Shaping a nanobody against acylphosphatase

A phenylalanine projects from a helix of Actinomyces acylphosphatase, offering a binder a flat, hydrophobic ring. An arginine and an aspartate follow along the same helix, and a tryptophan sits on a nearby loop. This patch is the site for our nanobody.

Target sequence: MAGPHDKRAVDVRVHGDVQGVGYRFGALRKADELDLAGWVRNESDGDVTAHLEGLGHRVESMLDWMRTGTKWSNVSRVDVEDVDVQGLEGFELG

Starting nanobody: DVQLQESGGGLVQAGGSLRLSCAASGSTSGIEIMGWWRQAPGKEREFVARILPSGKTILADSVKGRFTISIDSAENTLALQMNRLKPEDTAVYYCFAFKGLVYWGQGTQVTVSS

Co-folded model of the target and the binder:
Amino acid sequence: MAGPHDKRAVDVRVHGDVQGVGYRFGALRKADELDLAGWVRNESDGDVTAHLEGLGHRVESMLDWMRTGTKWSNVSRVDVEDVDVQGLEGFELG
Amino acid sequence: DVQLQESGGGLVQAGGSLRLSCAASGSTSGIEIMGWWRQAPGKEREFVARILPSGKTILADSVKGRFTISIDSAENTLALQMNRLKPEDTAVYYCFAFKGLVYWGQGTQVTVSS
Repeated sequence: MAGPHDKRAVDVRVHGDVQGVGYRFGALRKADELDLAGWVRNESDGDVTAHLEGLGHRVESMLDWMRTGTKWSNVSRVDVEDVDVQGLEGFELG
Repeated sequence: DVQLQESGGGLVQAGGSLRLSCAASGSTSGIEIMGWWRQAPGKEREFVARILPSGKTILADSVKGRFTISIDSAENTLALQMNRLKPEDTAVYYCFAFKGLVYWGQGTQVTVSS
């Protein structure tokens, strides 16, 4: 039977110097390559938040990228919370 | 770096079509994403469509089935074919390119009258 480990969903908050430095577009690129669903957006406090949904190994690869970011970003912390799969399709900037 | 020039905007009746173009010049090798955003008066900018070097395309739900994005990599020219236009598609359309940094065009106005 298909269990949660076939698909995984996470909510993510990325702290650091992550706005105005191509981070969201880098996330778009990576999520598109990994065929993940979800979204990524800038928050008014300077953080970036995201929802990622897809195969568990691909979600992990995305999180590894998010901890590094782009050449111009400076990621200080990534908070991850496992959540229920929503059944989203596609990946968007919010 | 990368310089972007949009063209093809204009006035069109609802149900009509327009084709936007965006010519990329400068250091264009290694562009990782190209695409379109739009901004209607009094609203935040809105994602429209993007294309990856692999040819994979992603469109916003609001334009799926009506818009098509394509790129001529030999010419470094991005196109947005817009069919069955609606008044709510009225906006300034911005071309963008991602290559380590984000580069934007100056925008082209699309106005759809009912």

Nothing here is measured in a lab: structures and outcomes alike are computed. Both chains are numbered sequentially, with no antibody numbering scheme. Every change is in the nanobody, whose binding loops are CDR1, CDR2 and CDR3. Each candidate is built from and compared with the reference, the best design so far.

1. What happens with Leu52Phe and Phe98Tyr? Leu52 in CDR2 rests against the target's Asp32, while Phe98 in CDR3 lies over the target's Gly22, Phe25 and Gly26. Prediction: affinity decreases, and the starting design remains the reference. The candidate has no reliable docked position. Glycines let a ring come close to the backbone, possibly leaving little room for an added hydroxyl, but the bulk at 52 could equally be responsible.

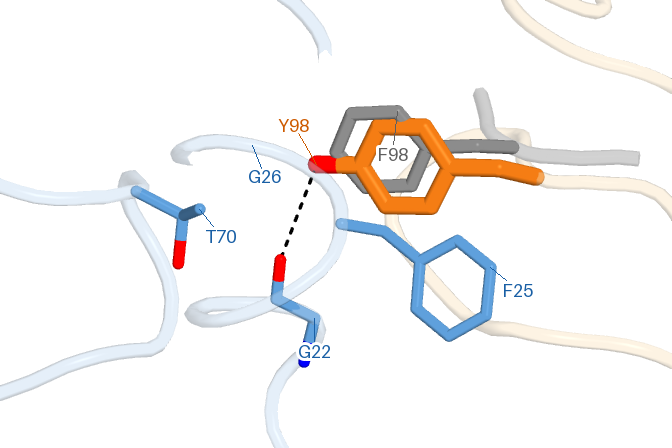
Phe98Tyr beside the target's Gly22, Phe25, Gly26 and Thr70, with the old side chain gray, the new one orange and target residues blue. Dashes in these pictures mark polar contacts in a single prediction; the text goes by what most predictions agree on, which may be fewer bonds.

2. How do the aromatic changes Glu32Tyr and Gly100Trp fare? Glu32 in CDR1 packs against the target's Arg29 and forms a salt bridge with it. The backbone of Gly100 in CDR3 hydrogen-bonds to the target's Trp72. Prediction: this is expected to be a weaker binder and is set aside. Its placement is uncertain. It gives up a charge pair and adds a large ring where there was no side chain, and either might be costly.

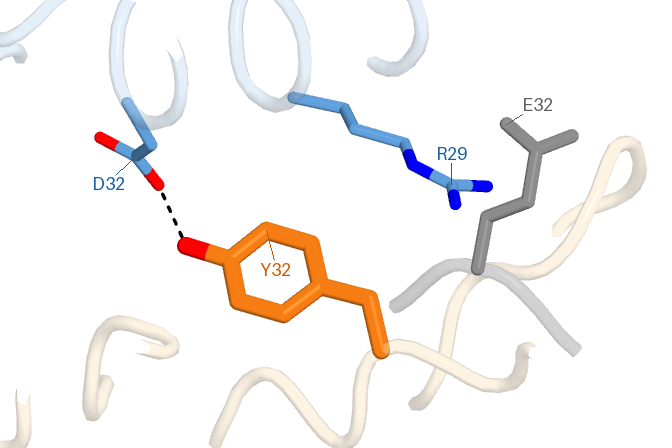
Glu32Tyr with the target's Arg29 and Asp32.

3. What if CDR3 takes on charge through Phe96Arg and Leu101Asp? Phe96 contacts the target's Phe25, and Leu101 leans on the target's Trp72. Prediction: the pair is expected to reduce affinity, so the reference stands. No dependable complex emerges. Burying a charge means stripping away its water, a cost these aromatic partners may not repay.

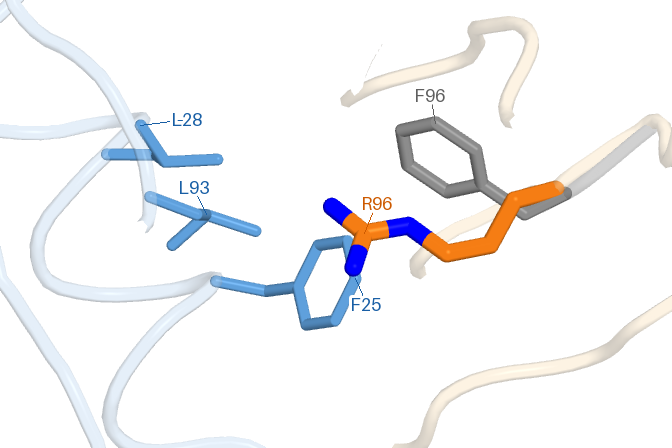
Phe96Arg overlaid on the reference's pose, near the target's Phe25, Leu28 and Leu93.

4. Can two hydrophobic residues trade places, as in Ile33Phe and Phe98Ile? Ile33 in CDR1 touches the target's Arg29, and Phe98 covers the target's Gly22, Phe25 and Gly26. Prediction: affinity falls, and neither change is kept. The binding arrangement is unresolved. The overall composition is identical, which suggests that each shape has to suit its own spot.

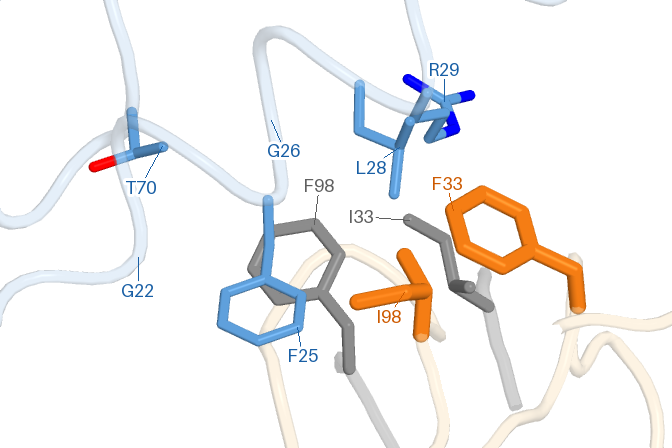
Ile33Phe and Phe98Ile around the target's Gly22, Phe25, Gly26, Leu28 and Arg29.

5. What comes of Glu32Arg with Leu52Ile? Glu32 pairs with the target's Arg29, and Leu52 sits against the target's Asp32. Prediction: a weaker binder is expected, leaving the reference in place. The nanobody cannot be placed with confidence. Repulsion between two arginines is a plausible cause, though isoleucine also branches closer to the backbone than leucine and may fit differently.

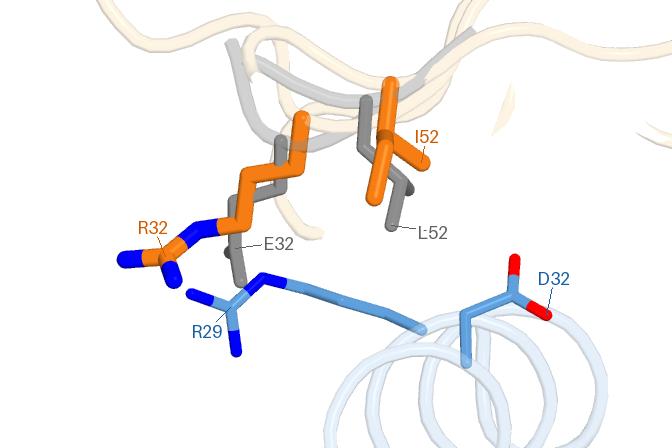
Glu32Arg and Leu52Ile with the target's Arg29 and Asp32.

6. How does CDR2 respond to Arg50Trp and Pro53Asp? Arg50 lies against the target's Leu28, forms a salt bridge with its Asp32 and hydrogen-bonds to the backbone of its Phe91. Pro53 only grazes the target's Arg29. Prediction: affinity drops, and the candidate is discarded. There is no trustworthy pose to inspect. Tryptophan cannot make that salt bridge, while replacing proline may also loosen the loop.

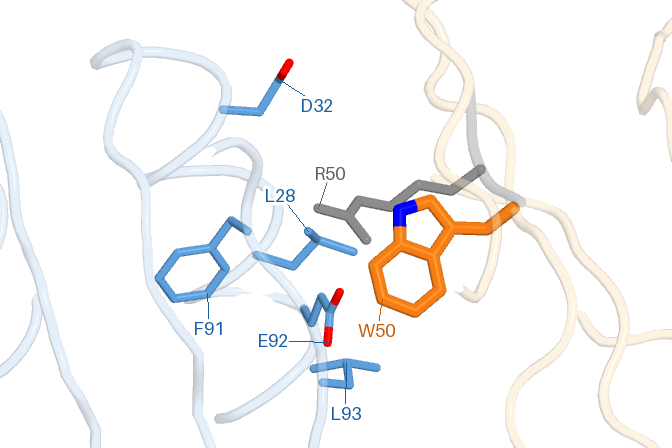
Arg50Trp among the target's Leu28, Asp32, Phe91, Glu92 and Leu93.

7. Where do Glu32Asn and Leu52Trp lead? Glu32 supplies the charge partner for the target's Arg29, and Leu52 meets the target's Asp32. Prediction: these changes are expected to reduce affinity and are dropped. Docking is again uncertain. The shorter, neutral asparagine may not reach the arginine, or tryptophan may crowd the helix.

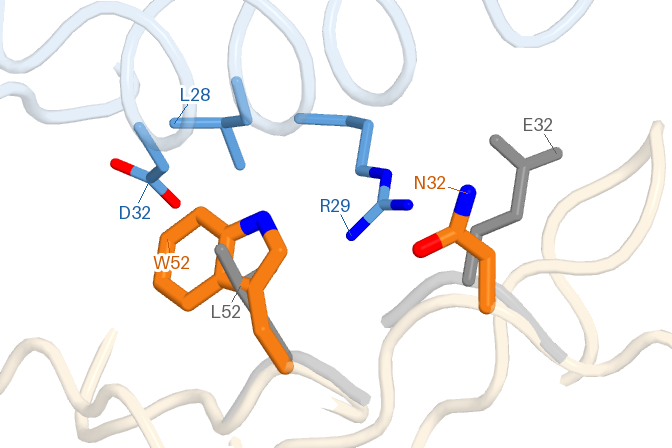
Leu52Trp and Glu32Asn superimposed on the reference's pose, by the target's Leu28, Arg29 and Asp32.

8. What about Ile33Val together with Gly100Leu? Ile33 rests on the target's Arg29, and Gly100 makes its backbone hydrogen bond to the target's Trp72. Prediction: affinity decreases, so the starting design stays. No clear binding mode appears. Valine offers less surface for packing, and leucine might disturb a loop shape that glycine adopts easily.

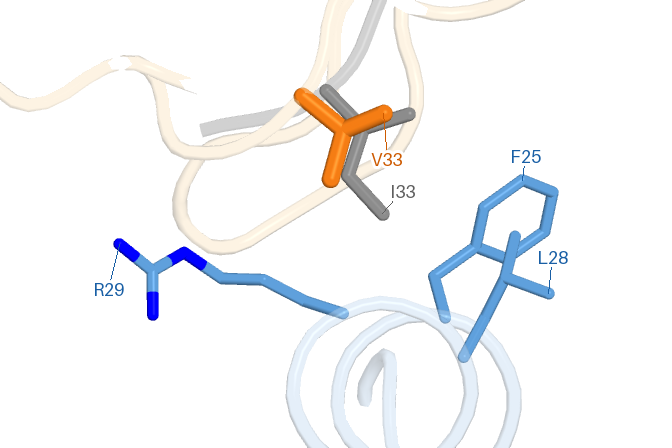
Ile33Val facing the target's Phe25, Leu28 and Arg29.

9. What follows from the neighboring changes Glu32Gln and Ile33Met? Both original residues contact the target's Arg29, the glutamate through a salt bridge as well as packing. Prediction: affinity increases greatly, and this candidate becomes the reference. Gln32 stays against Arg29 without the salt bridge. Met33 reaches the target's Phe25 and Leu28 as well as Arg29, and Leu101 gains contact with the target's Val21. Methionine's long, flexible chain may follow the helix surface better than the branched or ring-shaped alternatives, though the two changes share the credit.

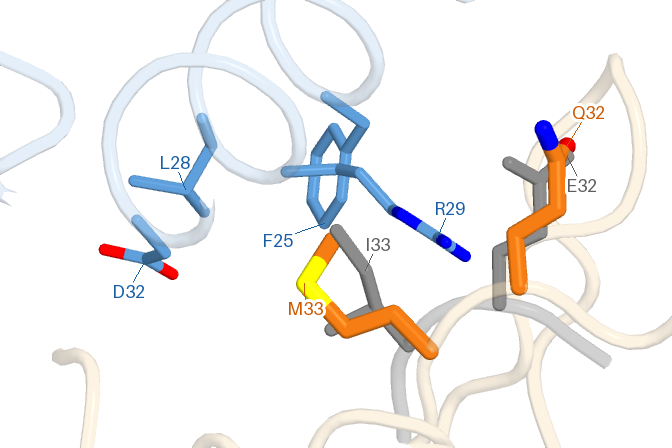
Ile33Met and Glu32Gln with the target's Phe25, Leu28, Arg29 and Asp32.

10. How does this reference take Arg50Tyr and Phe98Asn? Arg50 links the target's Leu28, Asp32 and Phe91. Phe98 now touches the target's Arg29 along with Gly22, Phe25 and Gly26. Prediction: a much weaker binder is expected, and both changes are rejected. The complex is poorly defined, probably because a charged anchor and a broad hydrophobic contact disappear together.

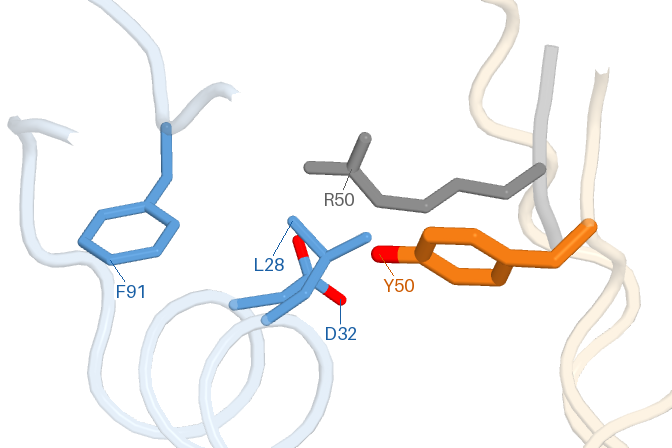
Arg50Tyr next to the target's Leu28, Asp32 and Phe91.

11. What is the effect of Gln32Glu with Leu101Gly? Gln32 lies along the target's Arg29, and Leu101 touches the target's Val21 and Trp72. Prediction: affinity is essentially unchanged, and the reference is retained. Glu32 packs against Arg29 and hydrogen-bonds to it through the backbone, while Gly101 has no lasting target contact. Unless the effects cancel, neither glutamine nor leucine is essential here, which points indirectly to Met33 as the source of the earlier gain.

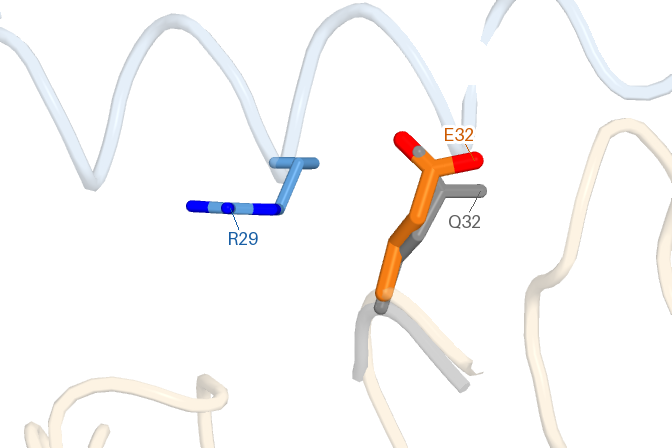
Gln32Glu alongside the target's Arg29.

12. How do Phe96Tyr and Gly100Ile play out in CDR3? Phe96 meets the target's Phe25. In this reference, Gly100 just brushes the target's Val21, Gly22, Thr70 and Trp72. Prediction: affinity declines, and the pair goes no further. Tyr96 still contacts Phe25, and Ile100 packs against the target's Lys71 and Trp72. However, the nanobody's Trp37 loses Phe25 and its Leu101 loses Trp72. The added bulk seems to win new contacts by displacing existing ones.

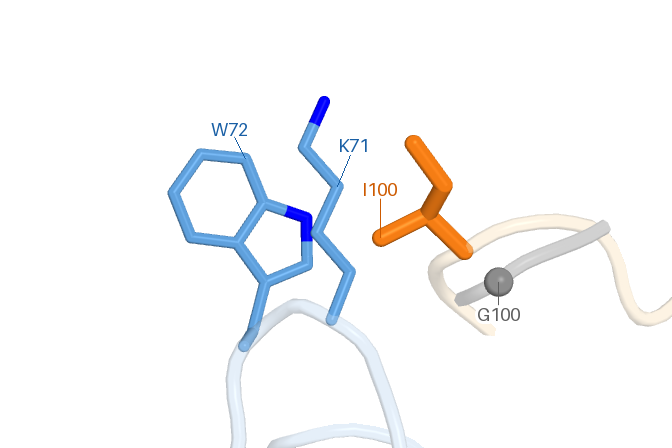
Gly100Ile near the target's Lys71 and Trp72.

13. What results from combining Arg50Tyr and Gly100Trp? Arg50 holds the target's Asp32 and Phe91 backbone while resting on its Leu28, and Gly100 skims the target's Trp72 and nearby loop residues. Prediction: affinity falls sharply, and the reference is unchanged. No convincing pose is found. Both changes have appeared in other losing pairs, so the lost salt bridge and crowding at 100 are both suspects.

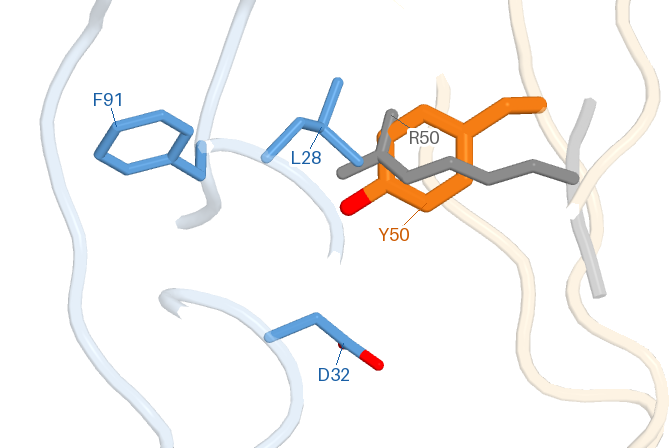
Arg50Tyr shown with the target's Leu28, Asp32 and Phe91.

14. What if CDR2 redistributes its bulk through Leu52Val and Ile58Phe? Both original side chains press against the target's Asp32. Prediction: the changes are expected to reduce affinity greatly and are not adopted. The nanobody's position becomes unclear. These residues may shield the salt bridge between Arg50 and that aspartate from water, a job that would depend on a close fit.

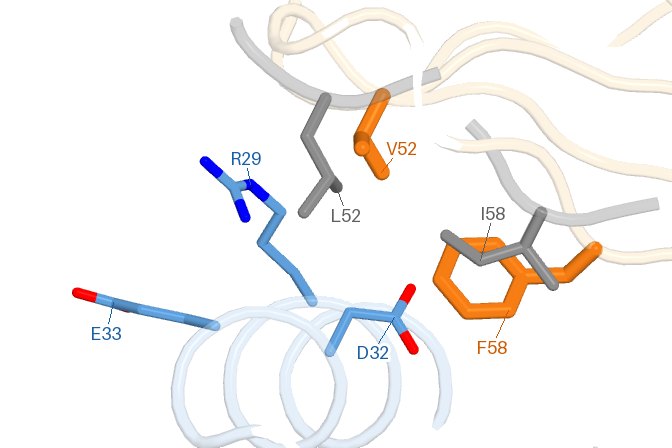
Leu52Val and Ile58Phe beside the target's Arg29, Asp32 and Glu33.

15. How do the larger side chains of Leu101Tyr and Val102Leu fare? Leu101 contacts the target's Val21 and Trp72, and Val102 contacts the target's Phe25. Prediction: this candidate is expected to be a weaker binder, so the reference holds. Tyr101 packs against Trp72 and hydrogen-bonds to it, and Leu102 keeps Phe25. The Val21 contact is gone, but it also vanishes with glycine at 101 without a net penalty, so the contacts do not explain the decline.

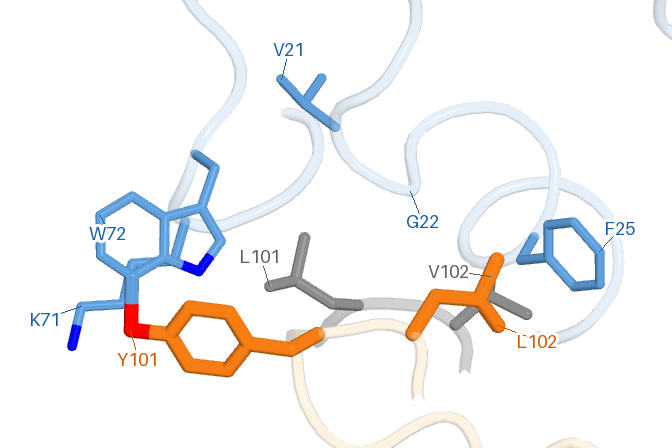
Leu101Tyr and Val102Leu with the target's Val21, Gly22, Phe25, Lys71 and Trp72.

16. What do Pro53Ser and Phe96Leu bring? Pro53 has no consistent target contact in this reference, while Phe96 sits against the target's Phe25. Prediction: affinity increases, and both changes enter the new reference. Ser53 also stays clear of the target, Leu96 keeps Phe25, and the framework residue Trp37 gains contact with the target's Leu28. Smaller than tyrosine or arginine and still hydrophobic, leucine may let the surfaces settle closer, although serine could contribute by relaxing CDR2.

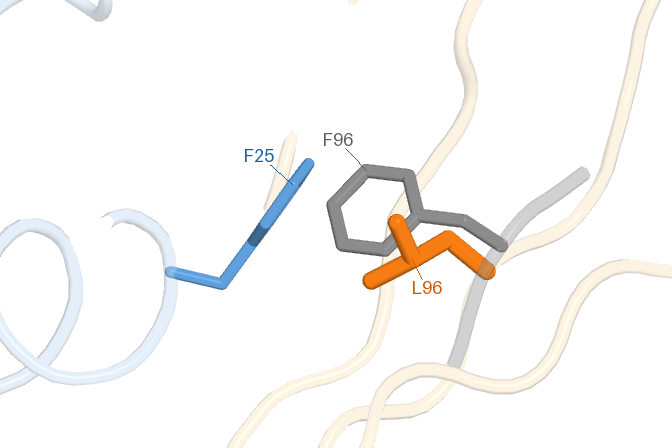
Phe96Leu against the target's Phe25.

17. What happens when Arg50Tyr accompanies Ile58Phe? Arg50 engages the target's Leu28, Asp32 and Phe91, and Ile58 flanks the same aspartate. Prediction: a far weaker binder is expected, and the reference stays. The docking is unreliable. Every candidate lacking Arg50 has lost ground, consistent with a need for its charge and hydrogen bonding, though a second change is always present.

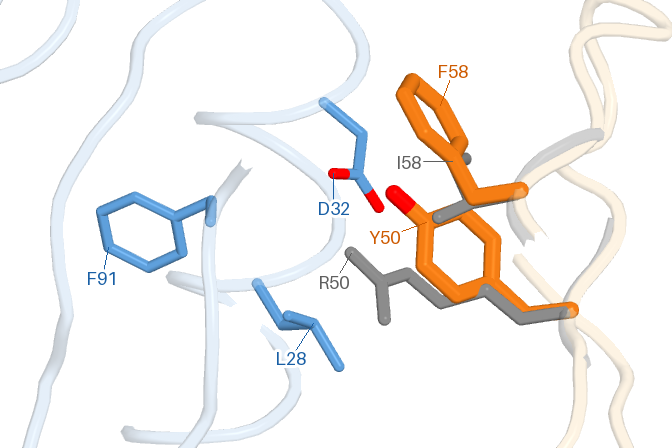
Arg50Tyr and Ile58Phe laid over the reference's pose, near the target's Leu28, Asp32 and Phe91.

18. How does the helix receive the positive charges of Gln32Lys and Leu52Arg? Gln32 touches the target's Arg29, and Leu52 now spans the target's Arg29 and Asp32. Prediction: affinity decreases steeply, and neither change survives. No pose is well supported. Although arginine could in principle pair with the aspartate, both new charges would lie near Arg29, making repulsion a likely problem.

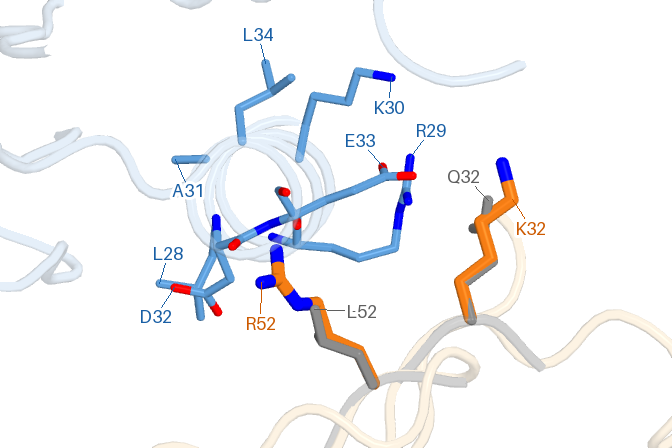
Leu52Arg and Gln32Lys placed on the reference's pose, along the target helix around Arg29, Asp32 and Glu33.

19. What is the outcome of Thr28Val and Gly100Asp? Thr28 in CDR1 makes no steady contact with the target, and Gly100 lightly touches the target's Val21, Gly22, Thr70 and Trp72. Prediction: the pair is expected to enhance affinity, and it is carried forward. Val28 remains off the interface, Asp100 only grazes the target's Val21, Thr70, Lys71 and Trp72, and Gln32 gains a hydrogen bond to the target's Arg29. A short acidic side chain near Lys71 may suit this edge better than bulky hydrophobic ones, but no salt bridge appears, and Val28 might instead help by shaping CDR1.

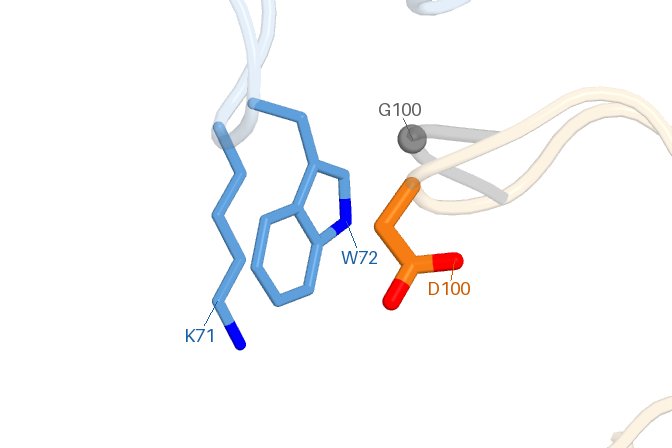
Gly100Asp beside the target's Lys71 and Trp72.

That candidate is the best overall, carrying Thr28Val, Glu32Gln, Ile33Met, Pro53Ser, Phe96Leu and Gly100Asp. Its predicted affinity is far higher than that of the start, though confidence in the modelled interface is only moderate.

Final nanobody: DVQLQESGGGLVQAGGSLRLSCAASGSVSGIQMMGWWRQAPGKEREFVARILSSGKTILADSVKGRFTISIDSAENTLALQMNRLKPEDTAVYYCLAFKDLVYWGQGTQVTVSS

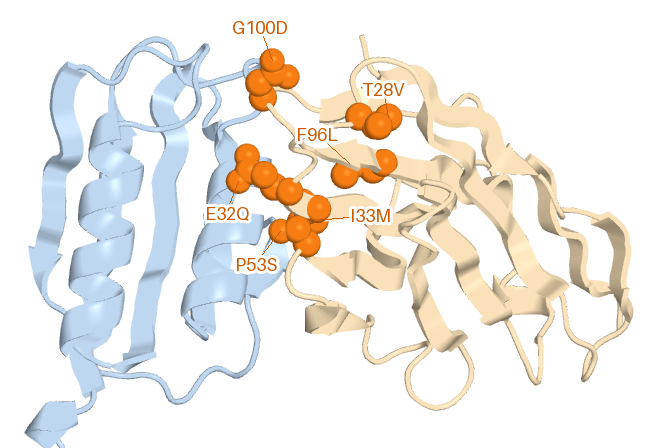
The final complex, with the target pale blue, the nanobody pale orange and side chains that differ from the start as orange spheres.

What does this target want from a binder? The predictions favor a fitted hydrophobic surround for the target's Phe25, supplied by the nanobody's Met33, Trp37, Leu96, Phe98, Val102 and Trp104. They favor a flexible chain at 33, a moderately sized one at 96 and a phenyl ring at 98 over the helix glycines. At the target's Asp32, they favor Arg50 as the charge partner, flanked by Leu52 and Ile58, with Lys56 bonding to that aspartate's backbone and pairing with the target's Asp35. Opposite the target's Arg29, either glutamine or glutamate serves at 32. Near the target's Trp72, position 100 accommodates glycine or aspartate, and the Leu101 contact appears dispensable.

Because all changes come in pairs, these preferences remain inferences. The predictions argue against positive charge facing the target's Arg29, charge in the cluster around its Phe25, bulky hydrophobic residues at 100, and replacing Arg50, Leu52, Ile58 or Phe98.